Side-chain swaps in a minibinder against a HEPN domain protein

The target was a HEPN domain-containing protein from Bacteroidota.

Target sequence: MAYKTKDYTILSKCNTRRNPVMNQEERLEYVKFRIESAYQTYNAAKSLFENEFWNSSVNRLYYAVFYAVNALLVLNKIKTKTHSSVKSQFSLHFIKTERLDKKYGQLLNILFDMRQKGDYENMYNYDEESVEPLIEKVGKMLQVIEYEIKNTL

Starting binder: MELTREEVLSRLRELQAASRAAGFSEDLDYFFELAIQQAKDENDLDMINEAYYIMLRMFEEAMNQ

The predicted pose of the binder on its target:
């Protein structure tokens, strides 16, 4: 691997640069990475739930949904810079347009709030009853988003 | 060997600077921003390291075209 060499800073390499507009291959590669990250994170959430780490499970459920939504936004060339902008752009482009059921916007909002409360030094201590229903709902949301991604390709 | 959060952030910023100097796409630069945000926000060390390794791979691919 030679990308750390001074060769990548030489002007002669300008002739080998790709088009500055993101090519389809790069976008799809990043989308695939993000959706794979979503499922990996979801599986971690299930393992944490099974081991009775309720707050940690919620944290992983939030990130699973966040990564999946981010993958969908990247696929649609929608740039975001914050967790709040991910929420608002998802709502604007997929929920308010009825491309996805409004319950998925609600789920993202619920998880966003729960993750913040659970992460703030034990401000909230979740339990099996509060987390168990979210496991199935997040799993379904990931499948719906993945299906939407595949149908847009 | 897994990198610490601080090592990942340092390497991502260096690669992003190199990407900008090489004139790679603005969208690749955006992916660097997303990876940096992931490395800052995550507590799962595997997910922090994945943010680095995906961007390293994409940087290498851009260099080899």
């Amino acid at each position: 691997m030679a990308y750390k060499t001074k060769d990548y800073t030489i002007l002669s390499k300008c002739n080998t640069r790709r088009n500055p507009v993101m090519n389809q291959e790069e976008r799809l590669e990043y989308v695939k990475f993000r959706i794979e990250s979503a499922y990996q994170t979801y599986n971690a959430a299930k393992s944490l739930f099974e081991n009775e780490f309720w707050n940690s499970s919620v944290n992983r459920l939030y990130y699973a949904v966040f990564y999946a939504v981010n993958a969908l936004l990247v696929l649609n060339k929608i740039k975001t810079k914050t967790h709040s902008s991910v929420k608002s752009q998802f709502s604007l482009h997929f929920i308010k347009t009825e491309r996805l059921d409004k319950k998925y916007g609600q789920l993202l909002n619920i998880l966003f709030d729960m993750r913040q409360k659970g992460d703030y030094e034990n401000m909230y201590n979740y339990d099996e009853e509060s987390v168990e229903p979210l496991i199935e709902k997040v799993g379904k949301m990931l499948q719906v988003i993945e299906y939407e991604i595949k149908n847009t390709l | 060997m897994e990198l610490t959060r601080e090592e990942v952030l340092s390497r991502l910023r260096e690669l992003q600077a190199a990407s900008r100097a090489a004139g790679f796409s603005e969208d690749l630069d955006y992916f660097f921003e997303l990876a940096i945000q992931q490395a800052k926000d995550e507590n799962d060390l595997d997910m922090i390291n994945e943010a680095y390794y995906i961007m390293l791979r994409m940087f290498e691919e851009a260099m080899n075209q």

None of these binders was made or assayed, so every structure and binding effect described here is a prediction.

Design 1. We begin with S25R+E42D+A51M+R57W, which was predicted to bind far more weakly than the starting binder. In the original, binder E42 formed a salt bridge with target R60, and binder R57 formed one with target E29. Tryptophan cannot supply that positive charge, but the variant had no reliable placement on the target, so we cannot trace the damage to any one swap.

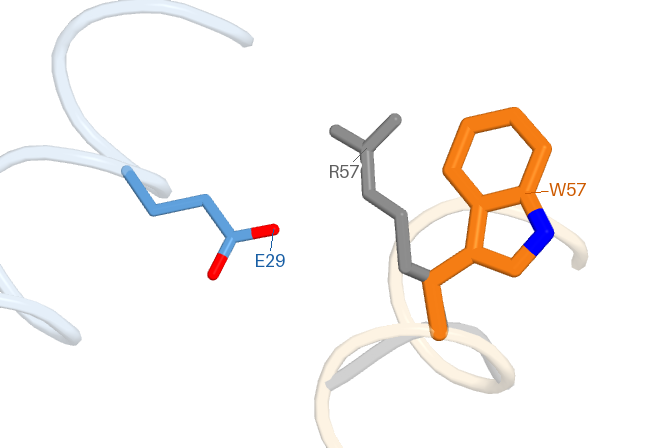
R57W near target E29, with the variant overlaid on the earlier pose; in close-ups, old side chains are gray, new ones orange and target residues blue. Dashes in these pictures mark polar contacts in a single prediction; some don't hold up in repeat predictions, and the text doesn't count them.

Design 2. F24M+S25L+E42D+L56Y underperformed the starting binder in silico. In the binder's loop before helix 3, the shorter D42 still reached target R60, Y63 and Y67. Binder L25 settled against target M22, while positions 24 and 56 made no lasting contact. Binder M47 traded target Y67 for Q40. These contacts offer no clear explanation for the decline.

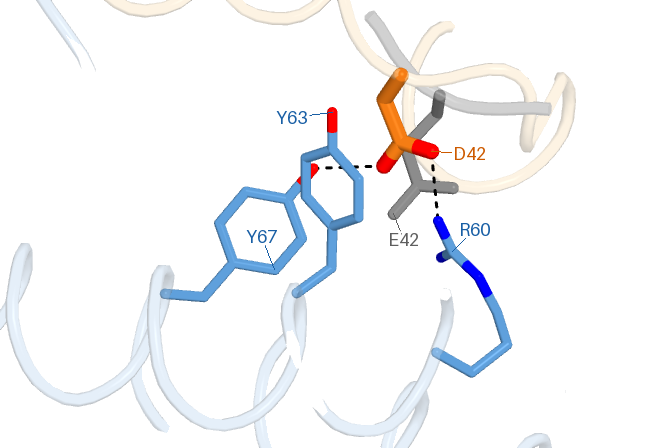
E42D with target R60, Y63 and Y67.

Design 3. E26P was predicted to be tolerated, with no real gain or loss. The binder's glutamate had only grazed target K79, and proline brushed K79 and N23. Proline is often accommodated at the start of a helix, which is where this residue sat in helix 2. The starting binder remained the current lead.

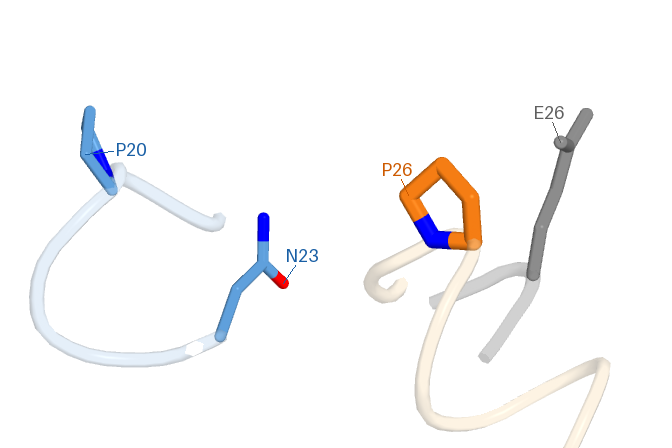
E26P with target P20 and N23.

Design 4. For Q38E, the predicted effect was positive. Midway along the binder's interface, on helix 2, glutamine had hydrogen-bonded to target R34. Glutamate turned that into a salt bridge and still rested against target Y67, while binder N43 gained a hydrogen bond to target N59. Adding charge without changing size plausibly helped in this setting. This became the current lead.

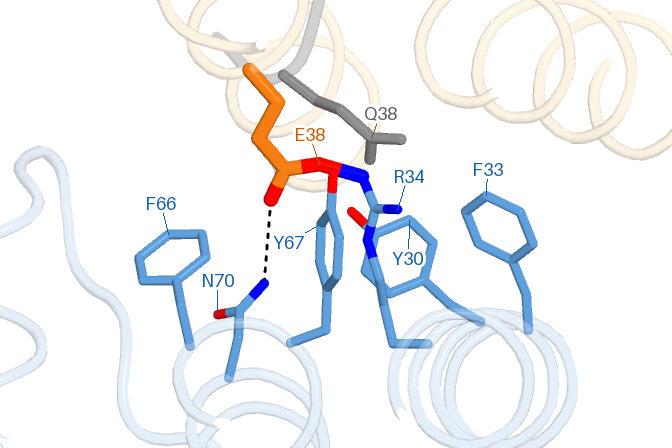
Q38E among target Y30, F33, R34, F66, Y67 and N70.

Design 5. A21E+E50Q+I54F+M58R was predicted to bind more tightly than the current lead, in a shifted pose. On binder helix 3, I54 had touched target F33, whereas the larger F54 spread across E29, Y30 and F33. Binder R58 added a salt bridge to target E26, where methionine had offered only packing, and binder E61 no longer sat near the like-charged target E29. Positions 21 and 50 made little or no contact.

An aromatic ring for an aromatic patch and a cation for an acidic one both make sense, though neither was isolated here. All four swaps were carried forward in the current lead.

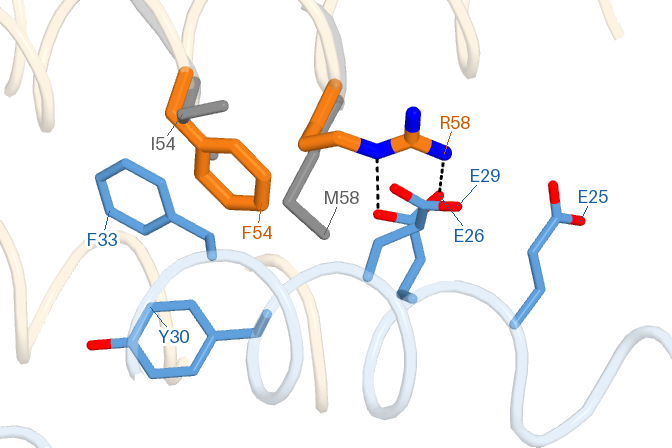
M58R and I54F facing target E25, E26, E29, Y30 and F33.

Design 6. The calculation disfavored R58Y. Tyrosine lay against target M22 and E26 and hydrogen-bonded to the E26 backbone, but the salt bridge was gone. The pose moved, bringing binder F24, D27 and L28 onto target P20 or M22 and drawing binder F31 off target E26 and R27. This single swap suggests that arginine suited the acidic patch better than a neutral ring did.

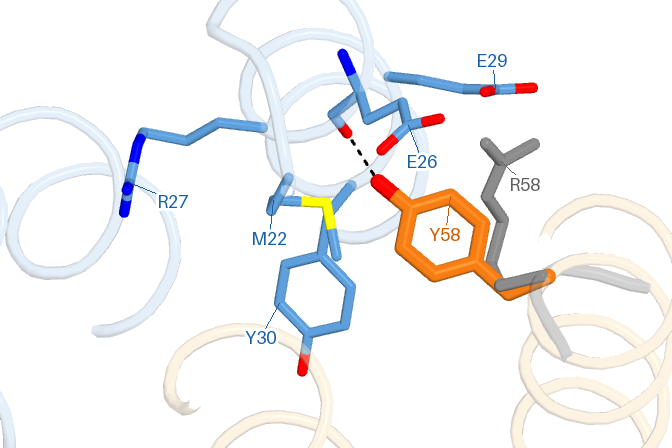
R58Y with target M22, E26, R27, E29 and Y30, the old binder overlaid on the new pose.

Design 7. L28V+F31M+E42S+Q50L was predicted to bind more weakly than the current lead. Binder M31 kept most of the phenylalanine's neighbors but missed target V74. Binder S42, short and uncharged, lost the salt bridge to target R60 and the hydrogen bond to Y67. In the altered pose, binder V28 and L50 gained packing against target E26 and F33, respectively, which apparently did not make up for the losses.

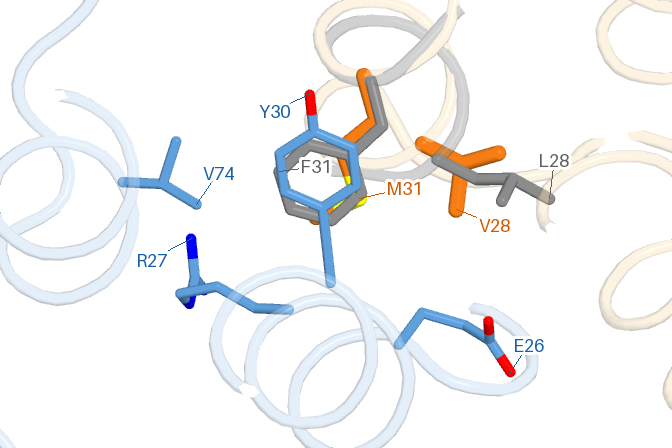
F31M and L28V with target E26, R27, Y30 and V74, the old binder overlaid on the new pose.

Design 8. With F31Y+Q37R+A51K+F54Y, the predicted effect was strongly negative. Binder Y31 preserved the old contacts, R37 hydrogen-bonded to the backbone of target T80 and K81, and Y54 to that of target Y30. However, binder A51 had nestled against target F33, and the lysine replacing it put a positive charge beside target R34. The pose shifted, and binder D44 lost its salt bridge to target R60. Repulsion at position 51 is a plausible but unproven culprit.

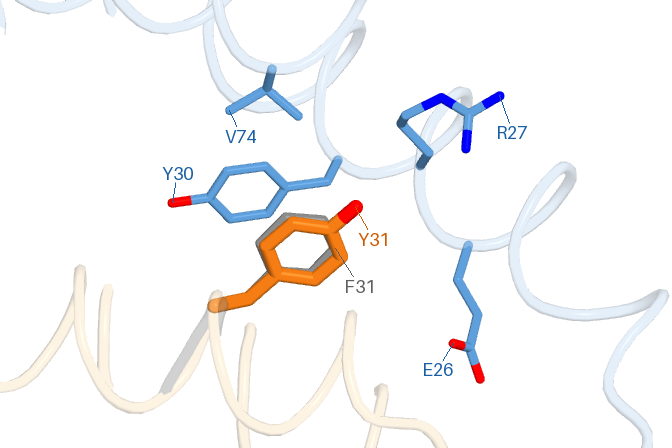
F31Y with target E26, R27, Y30 and V74, the old binder overlaid on the new pose.

Design 9. F54P was predicted to be severely damaging, and no trustworthy complex emerged. The swap removed the ring that had covered target E29, Y30 and F33. It also placed proline, which lacks a backbone amide hydrogen, in the middle of binder helix 3. Lost packing and a distorted helix could both have contributed.

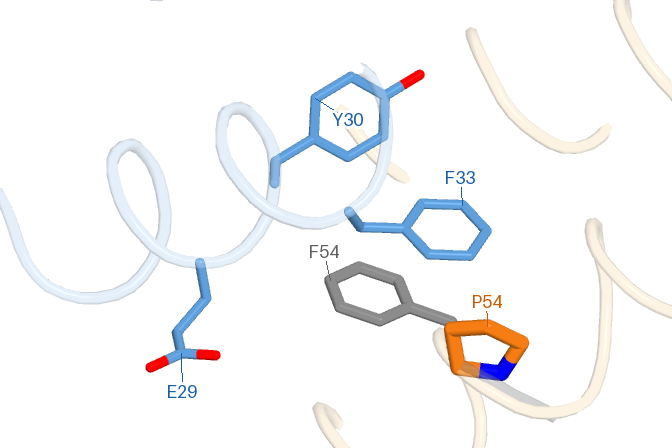
F54P near target E29, Y30 and F33, the variant overlaid on the earlier pose.

Design 10. L34D performed about as well as the current lead in silico. The binder's leucine had leaned on target Y30. Aspartate kept that contact, hydrogen-bonded to target Y30 and N70, and formed a salt bridge with target R34. As the pose adjusted, though, binder E38 lost its own bridge to that arginine. One acid seems simply to have taken over from another, and the swap was not kept.

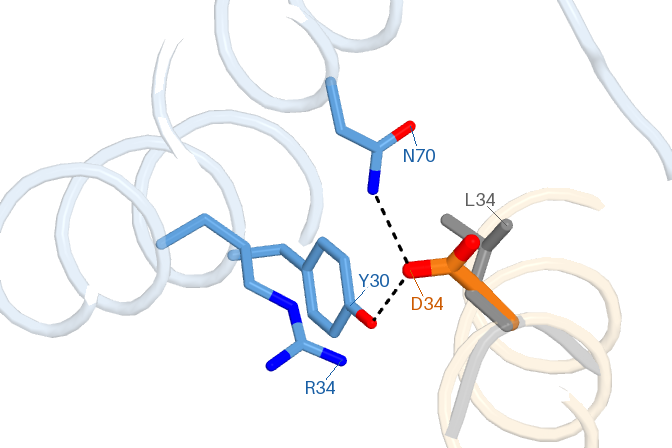
L34D with target Y30, R34 and N70, the old binder overlaid on the new pose.

Design 11. The predicted effect of D44F was neutral. This binder loop residue had formed a salt bridge with target R60, and phenylalanine lay against the same arginine instead. Aromatic rings can associate favorably with arginine, so the exchange may have been roughly even. The current lead kept D44.

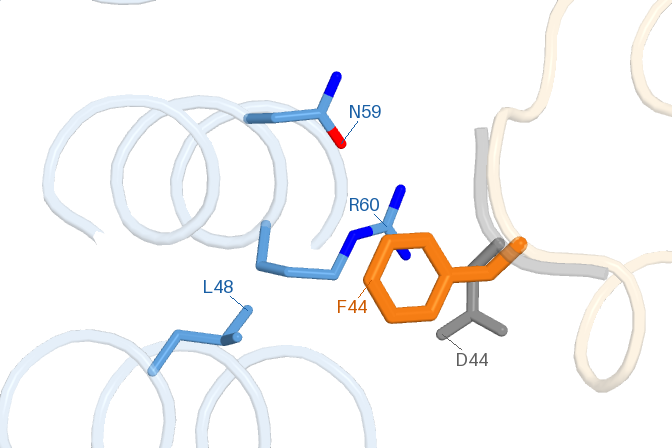
D44F with target L48, N59 and R60.

Design 12. D27S+L28P+F31I+E38H underperformed in silico by a wide margin. Binder S27 gave up a salt bridge to target R27, and H38 gave up one to target R34, contacting Y67 instead. Binder I31 touched target M22 and Y30 but lost E26, R27 and V74. Proline entered helix 2 at position 28, and in the displaced pose binder R58 no longer paired with target E26. With so much disturbed, the blame cannot be apportioned.

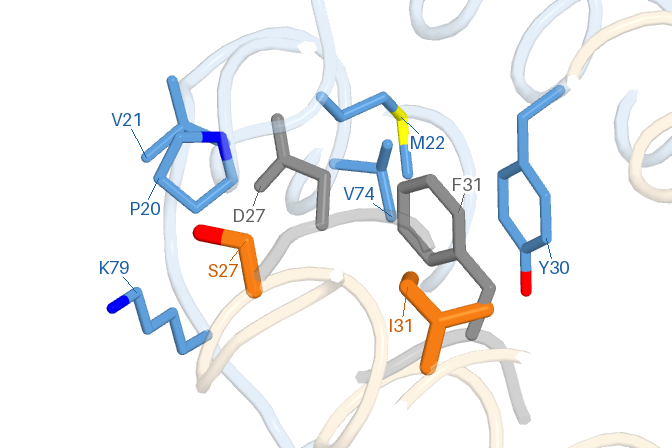
F31I and D27S with target P20, V21, M22, Y30, V74 and K79, the old binder overlaid on the new pose.

Design 13. D27E+N43S+F54L+R58E was disfavored by the calculation. Binder E27 retained the salt bridge to target R27, but S43 lost the hydrogen bond to target N59, and L54 covered target Y30 and F33 without reaching E29. Reversing the charge at binder position 58 broke the bridge to target E26, and the shifted pose left binder E58 and E61 near target E29. That crowding of acids probably contributed.

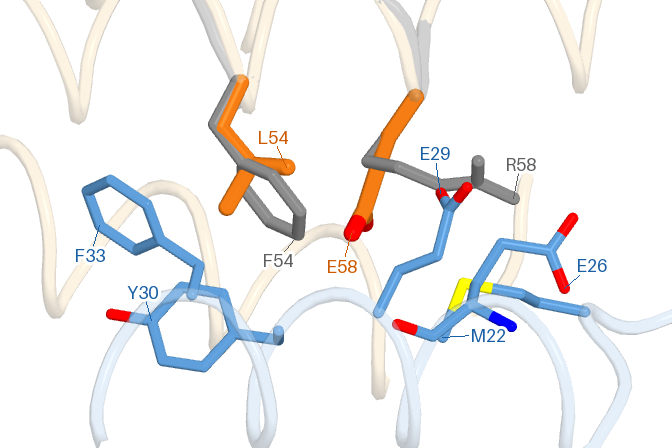
R58E and F54L with target M22, E26, E29, Y30 and F33, the old binder overlaid on the new pose.

Design 14. Y30R+E38M+D41E+D44N was predicted to bind much more weakly, and its position on the target could not be modelled with confidence. In the current lead, binder Y30 engaged target K79 and the T80 backbone, D41 bonded to target Y63 and H83, and E38 and D44 paired with target R34 and R60. Removing acids and adding an arginine may have suited these basic neighbors poorly.

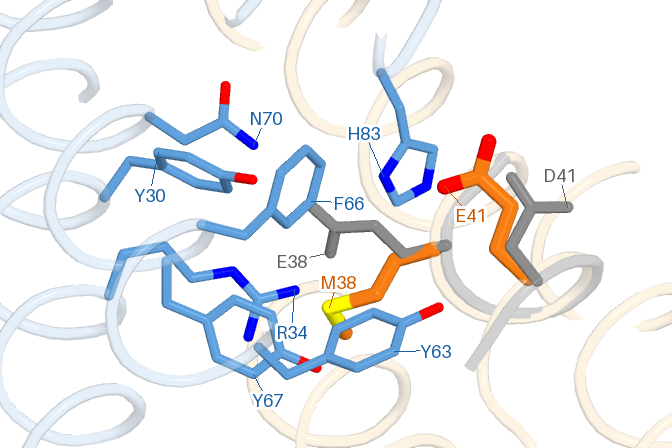
E38M and D41E near target Y30, R34, Y63, F66, Y67, N70 and H83, the variant overlaid on the earlier pose.

Design 15. E38Q, a return to the starting residue, left predicted binding essentially unchanged. Glutamine replaced the salt bridge with hydrogen bonds to target R34 and Y67, and also lay against the Y67 ring. The advantage of glutamate in design 4 therefore seems to have depended on the surrounding sequence or pose. E38 stayed in the current lead.

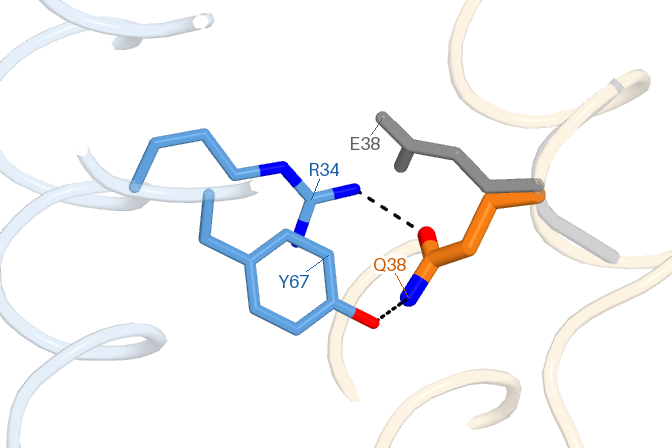
E38Q with target R34 and Y67, the old binder overlaid on the new pose.

Design 16. Q50L was predicted to be tolerated, without benefit. On binder helix 3, glutamine had only skimmed target F33 and Q40, while leucine made firmer contact with F33. The extra nonpolar contact was apparently too peripheral to matter, and the swap was left behind.

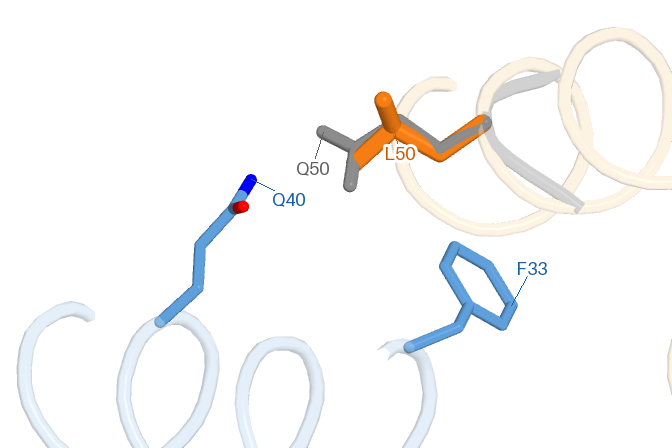
Q50L with target F33 and Q40, the old binder overlaid on the new pose.

The best binder overall was design 5, carrying A21E+Q38E+E50Q+I54F+M58R. It was predicted to bind far more tightly than the starting binder, with a confidently modelled interface.

Final binder: MELTREEVLSRLRELQAASREAGFSEDLDYFFELAIQEAKDENDLDMINQAYYFMLRRFEEAMNQ

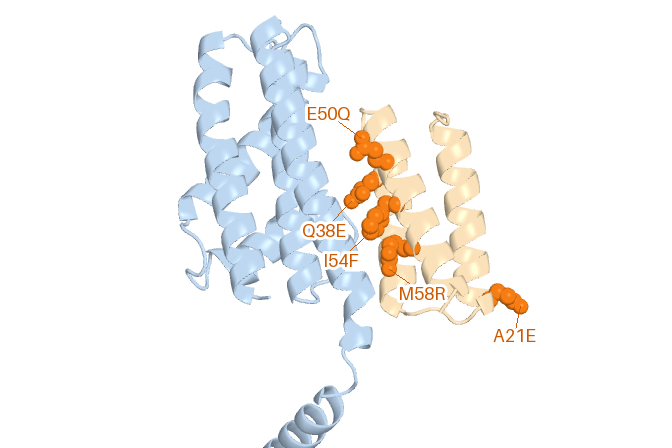
The final complex, with the target pale blue, the binder pale orange and side chains that differ from the start as orange spheres.

So what does this target want? The predictions favored nonpolar packing flanked by matched charges. Binder F31 and F54 covered the surface around target Y30, extending to V74 and F33, respectively, with binder M47 and A51 alongside. Binder R58 served the acidic patch at target E26 and E29, while D27 and E42 paired with target R27 and R60. Target R34 accepted either glutamate or glutamine at binder position 38 in the final background. Binder Y30 and D41 supplied hydrogen bonds around target T80 and H83, although neither was varied alone. Positions 26, 34, 44 and 50 each tolerated a very different side chain.

The calculations argued most directly against proline at binder position 54 and tyrosine in place of R58. More tentatively, because the swaps came in groups, they disfavored shrinking F31, removing the acid at position 42, and placing a cation beside target R34 or an acid beside target E29.